Mutating a nanobody against a BlaI/MecI/CopY family regulator

The target is a BlaI/MecI/CopY family transcriptional regulator from Bacteroidaceae, possibly a single domain of it.

Target sequence: MRPLTEREEEVMNFFWESGALSVRDVVTLHDEPRPSRTTVATFVKFLEQKGYLDHKAESTGFIYFPIIEREDYCGQNLKSVIRRYFDNS

Starting nanobody, numbered sequentially along the chain: QVQLVESGGGLVQAGGSLRLSCAASGFTIDPNYTWWYRQAPGKEREWVAAISSSSRLIWYADSVKGRFTISRDNAKNTVYLQMNSLKPEDTAVYYCNVHTRLSLTGSEDYWGQGTQVTVSA

All structures and binding outcomes here are computed predictions, not measurements.

Q: What happens when the nanobody's CDR3 takes tyrosine in place of Asn97 and glycine in place of Arg101?

A: Predicted affinity falls sharply. Asn97 hydrogen-bonds to target Lys56, while Arg101 bonds to the backbone of target Glu48 and Leu53 and rests against Asp54 and Ile67. Glycine has no such reach, but the variant cannot be placed reliably, and either mutation could be responsible.

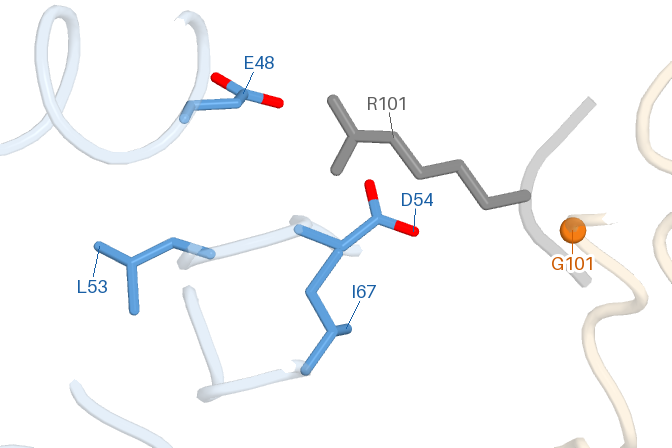
Glycine in place of Arg101, overlaid on the parent's pose near target Glu48, Leu53, Asp54 and Ile67, with the old side chain gray, the new orange and target residues blue. These views use one predicted model apiece and draw its polar contacts as dashes; some don't hold up in repeat predictions, and the text doesn't count them.

Q: What about glutamine in place of Trp35 in CDR1, with tyrosine in place of His99 in CDR3?

A: Predicted binding is much weaker, with no dependable pose. Trp35 covers target Ala20, Lys56, Ile63 and Phe65, a largely nonpolar patch that probably suits glutamine poorly. His99's hydrogen bonds to target Asp54 and the His55 backbone are also at stake.

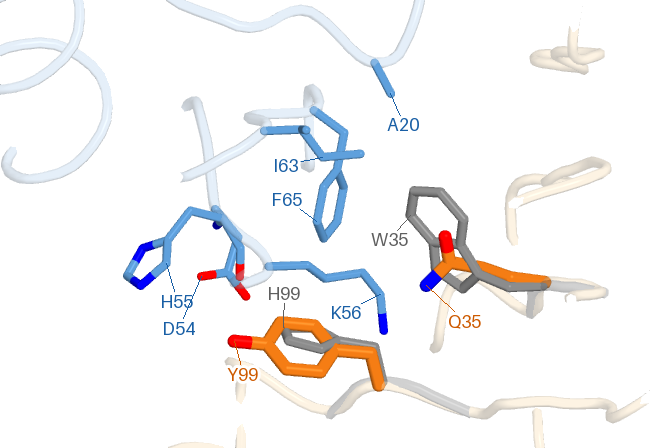
Gln35 and Tyr99 overlaid on the parent's pose, near target Ala20, Asp54, Lys56 and Phe65.

Q: Suppose we put isoleucine in place of Leu57 in CDR2 and tyrosine in place of Arg101?

A: Predicted affinity falls. Leu57 lies against target Pro66 and Glu69. Isoleucine branches closer to the backbone, and tyrosine removes a positive charge beside target Asp54. Either might hurt, though the new geometry is uncertain.

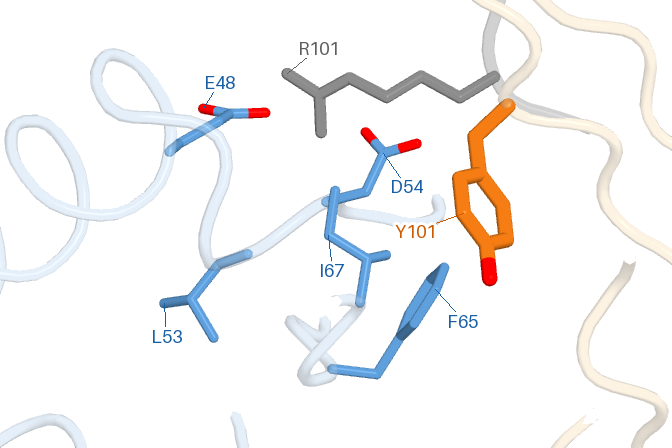
Tyrosine in place of Arg101, with target Glu48, Asp54 and Ile67.

Q: How does isoleucine in place of Leu104 in CDR3 fare?

A: Predicted binding is essentially unchanged, and the parent sequence stays. Leu104 only grazes target Glu48 and Gln49, and isoleucine makes no lasting contact, so little seems at stake.

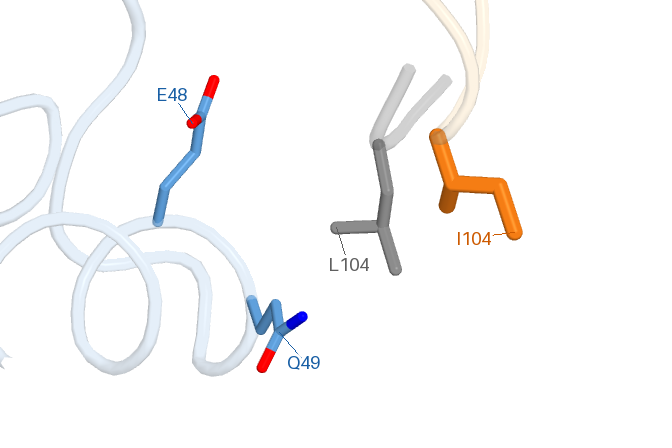
Isoleucine in place of Leu104, with target Glu48 and Gln49.

Q: And serine in place of Asn97, with asparagine in place of Arg101?

A: The result is weaker predicted binding. Both replacements are polar but shorter, so they may fall short of target Lys56 and the Glu48 and Leu53 backbone. No trustworthy pose is available to check this.

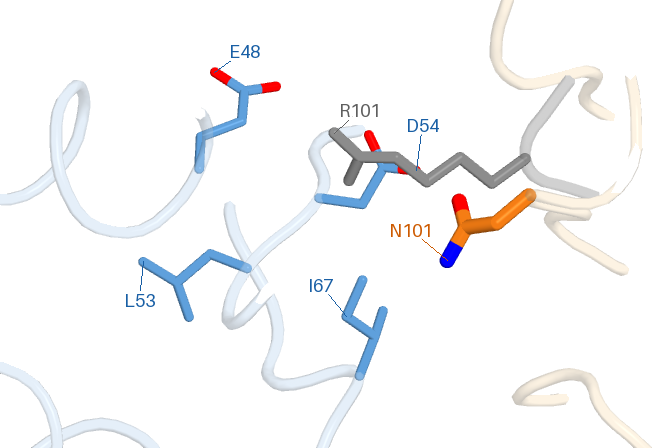
Asparagine in place of Arg101, with target Glu48, Leu53 and Asp54.

Q: What follows from glycine in place of Leu57 and threonine in place of Asp109 in CDR3?

A: Predicted affinity falls, and the pose is unresolved. Glycine removes the side chain lying on target Pro66, and threonine cannot reproduce Asp109's salt bridge to target Lys56. Both are plausible costs.

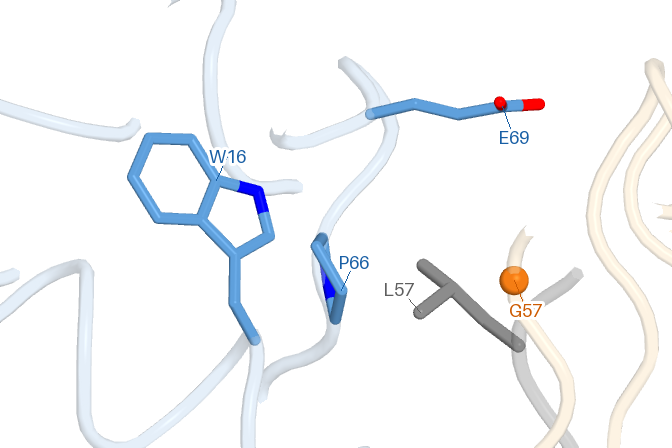
Glycine in place of Leu57, with target Trp16, Pro66 and Glu69.

Q: What about methionine in place of Leu57 and glutamate in place of Asp109?

A: Predicted affinity rises, and this becomes the parent sequence. Met57 keeps contact with target Glu69 and trades Pro66 for Trp16, while Glu109 preserves the salt bridge to target Lys56. Longer, flexible side chains of similar chemistry may fit more easily, but the credit belongs to the pair.

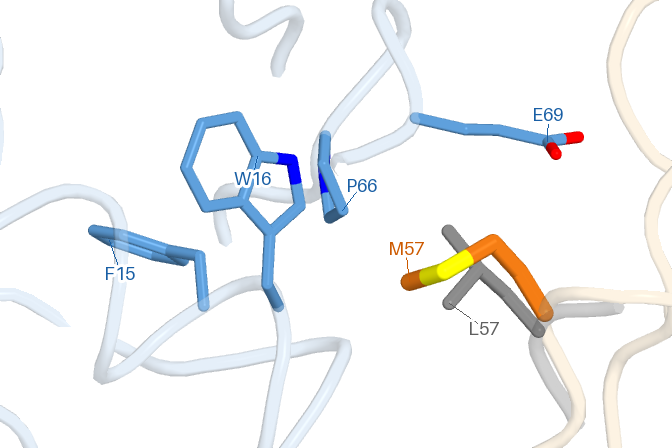
Methionine in place of Leu57, with target Phe15, Trp16, Pro66 and Glu69.

Q: Suppose we put glutamate in place of Asn32 in CDR1 and isoleucine in place of His99?

A: Predicted binding is far weaker, with no settled pose. Asn32 just brushes target Ile67, whereas His99 bonds to target Asp54 and lies against Lys56 and Phe65. Losing the flat ring may matter, as may adding charge near the target's isoleucine.

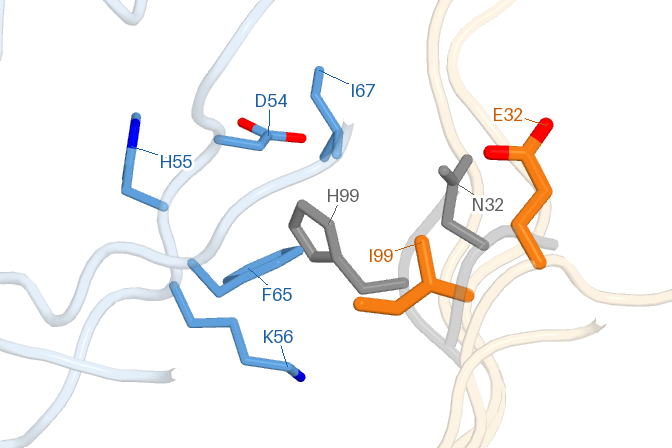
Ile99 and Glu32, with target Asp54, Lys56, Phe65 and Ile67.

Q: What does lysine in place of Ser52 in CDR2 do?

A: Predicted binding is stronger, so Lys52 joins the parent sequence. Serine's hydrogen bond to target Glu69 gives way to contact with target Ile67, which the binder's Met57 now also reaches. Binder Arg56 loses its salt bridge to target Asp72, and binder Trp59 leaves target Phe65. Better cover of Ile67 by lysine's long hydrocarbon stem may outweigh these losses.

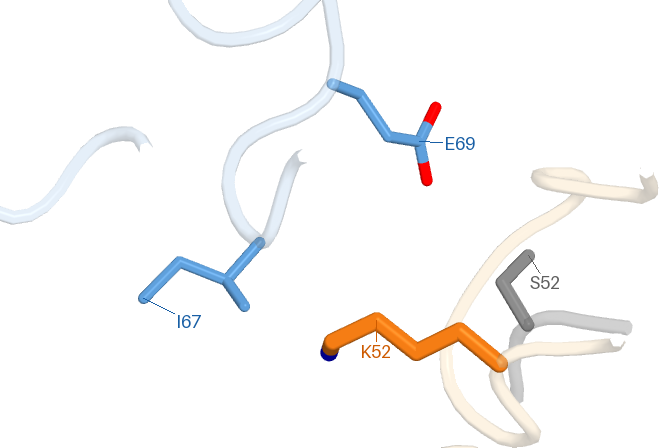
Lysine in place of Ser52, with target Ile67 and Glu69.

Q: How about asparagine in place of Arg101 and glutamine in place of Glu109?

A: Predicted affinity falls steeply. In the parent sequence, these residues form salt bridges to target Asp54 and Lys56, respectively. Asn101 hardly reaches Asp54, and Gln109 touches Lys56 without pairing charges. A new hydrogen bond from binder Ser107 to Asp54 apparently cannot replace two salt bridges.

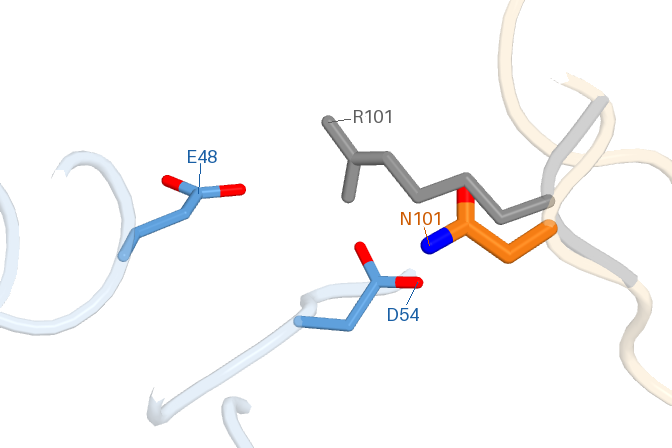
Asparagine in place of Arg101, with target Glu48 and Asp54.

Q: What comes of isoleucine in place of Ser55 in CDR2 and tryptophan in place of Asn97?

A: Much weaker binding is predicted, without a credible pose. Ser55 has no regular target partner, but Asn97 bonds to target Lys56. Tryptophan may crowd that site, although Ile55 could contribute too.

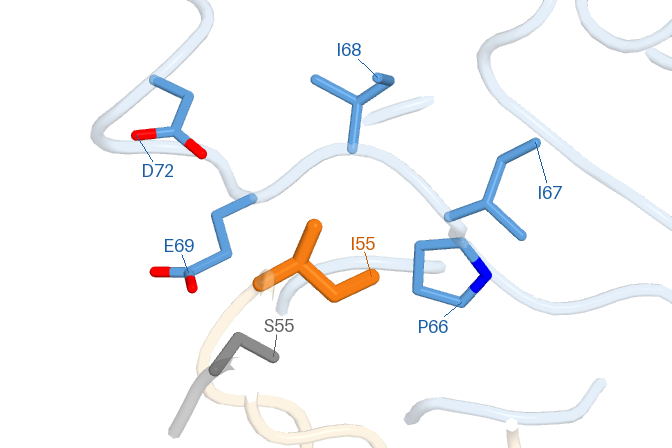
Isoleucine in place of Ser55, overlaid on the parent's pose near target Ile67, Glu69 and Asp72.

Q: And glycine in place of Tyr33 in CDR1, with glutamate in place of Arg101?

A: Predicted affinity falls a long way, and placement is unreliable. Tyr33 lies on target Phe65 and Pro66 and bonds to the Pro66 backbone. Glycine removes that side chain, while Glu101 would probably repel target Asp54.

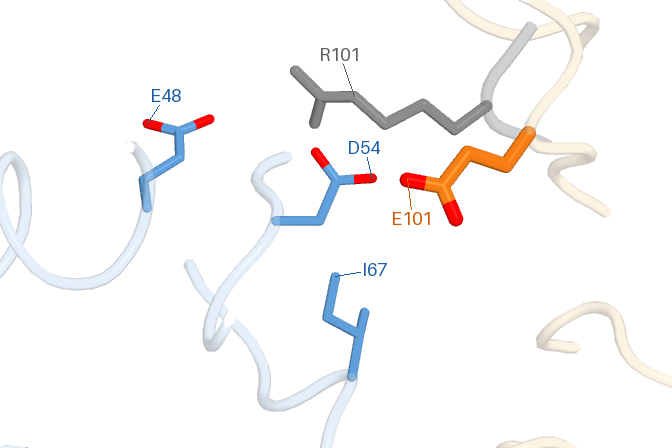
Glutamate in place of Arg101, overlaid on the parent's pose near target Glu48, Asp54 and Ile67.

Q: What happens with isoleucine in place of Thr34 in CDR1 and glycine in place of Ser55?

A: Predicted binding is far weaker. Neither position holds a steady target contact before or after, so contacts cannot explain it. Altered loop shape is one possibility.

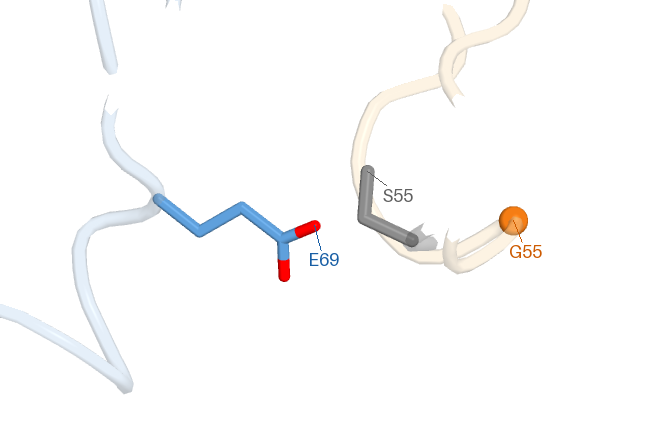
Glycine in place of Ser55, with target Glu69.

Q: What about serine in place of Asp30 in CDR1?

A: Predicted affinity falls. Neither side chain engages the target consistently, leaving the cause unclear.

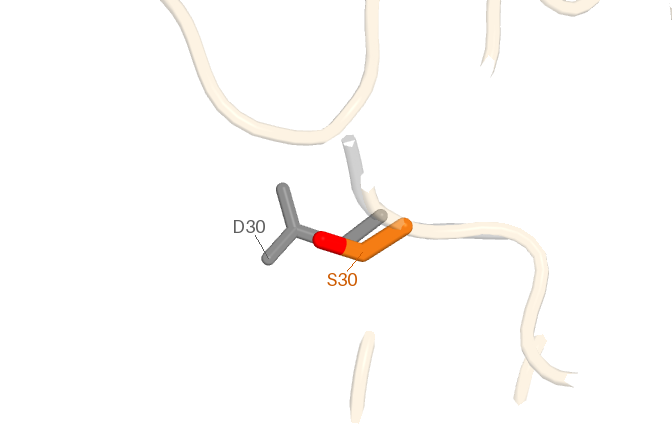
Serine in place of Asp30, with no target residue close enough to draw.

Q: How does phenylalanine in place of His99 fare?

A: Predicted affinity rises, and the parent sequence takes Phe99. At this stage His99 bonds to target Asp54 and touches Phe65. Phenylalanine gives up the hydrogen bond but fits against target Asp54, Lys56 and Phe65, suggesting that a ring's close fit matters more here. The earlier tyrosine and isoleucine trials each carried another mutation, so neither tests this cleanly.

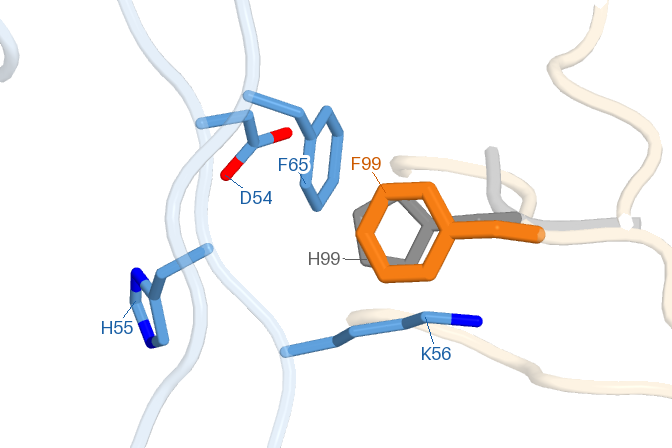
Phenylalanine in place of His99, with target Asp54, His55, Lys56 and Phe65.

Q: Suppose we put serine in place of Tyr33 and arginine in place of Lys52?

A: Predicted binding is much weaker. Arg52 still touches target Ile67, but Ser33 loses all of tyrosine's contacts, making it the likelier cause. Elsewhere, binder Glu44, Arg56 and Trp59 lose contacts with target Ser59, Glu71 and Trp16, respectively. New ones, from binder Trp59 to target Phe65 and binder Arg101 to the target His55 backbone, seem insufficient compensation.

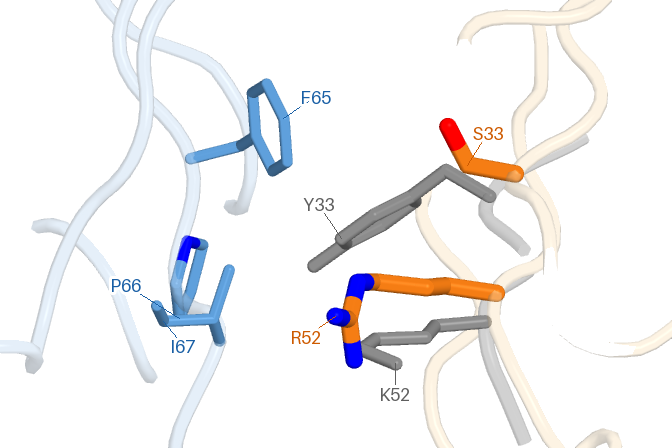
Ser33 and Arg52, with target Phe65, Pro66 and Ile67.

The best design carries Lys52, Met57, Phe99 and Glu109. Its predicted binding is far stronger than the starting nanobody's, and its interface is modelled with confidence.

Final sequence: QVQLVESGGGLVQAGGSLRLSCAASGFTIDPNYTWWYRQAPGKEREWVAAIKSSSRMIWYADSVKGRFTISRDNAKNTVYLQMNSLKPEDTAVYYCNVFTRLSLTGSEEYWGQGTQVTVSA

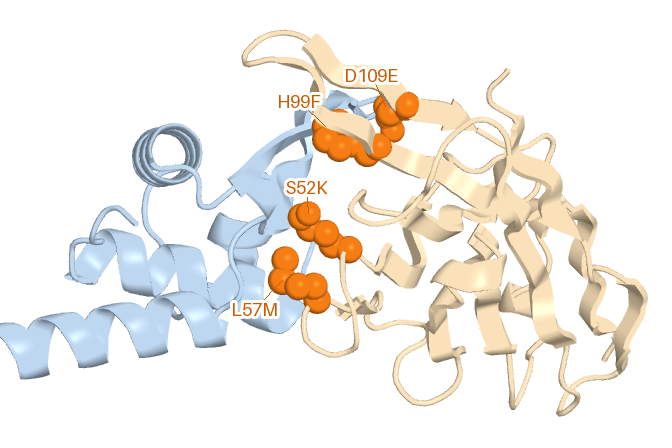
The final complex, with the target pale blue, the binder pale orange and mutated side chains as orange spheres.

What does this target want? The predictions favor aromatic cover around its Phe65, supplied by binder Tyr33, Trp35 and Phe99. Along target Pro66 to Glu69, they favor long, flexible side chains, as in binder Lys52 and Met57, flanked by Trp59 on Pro66 and Arg56 paired with Glu69.

They also favor complementary charges: binder Arg101 opposite target Asp54, and binder Glu109 opposite target Lys56, which also hydrogen-bonds to binder Asn97 and framework Tyr37.

The predictions discourage neutralizing those charges, shrinking binder Tyr33 or Trp35, or replacing Asn97, although all that evidence comes from paired mutations. Even binder positions without steady contacts deserve caution, as Asp30 and the Thr34 and Ser55 pair show.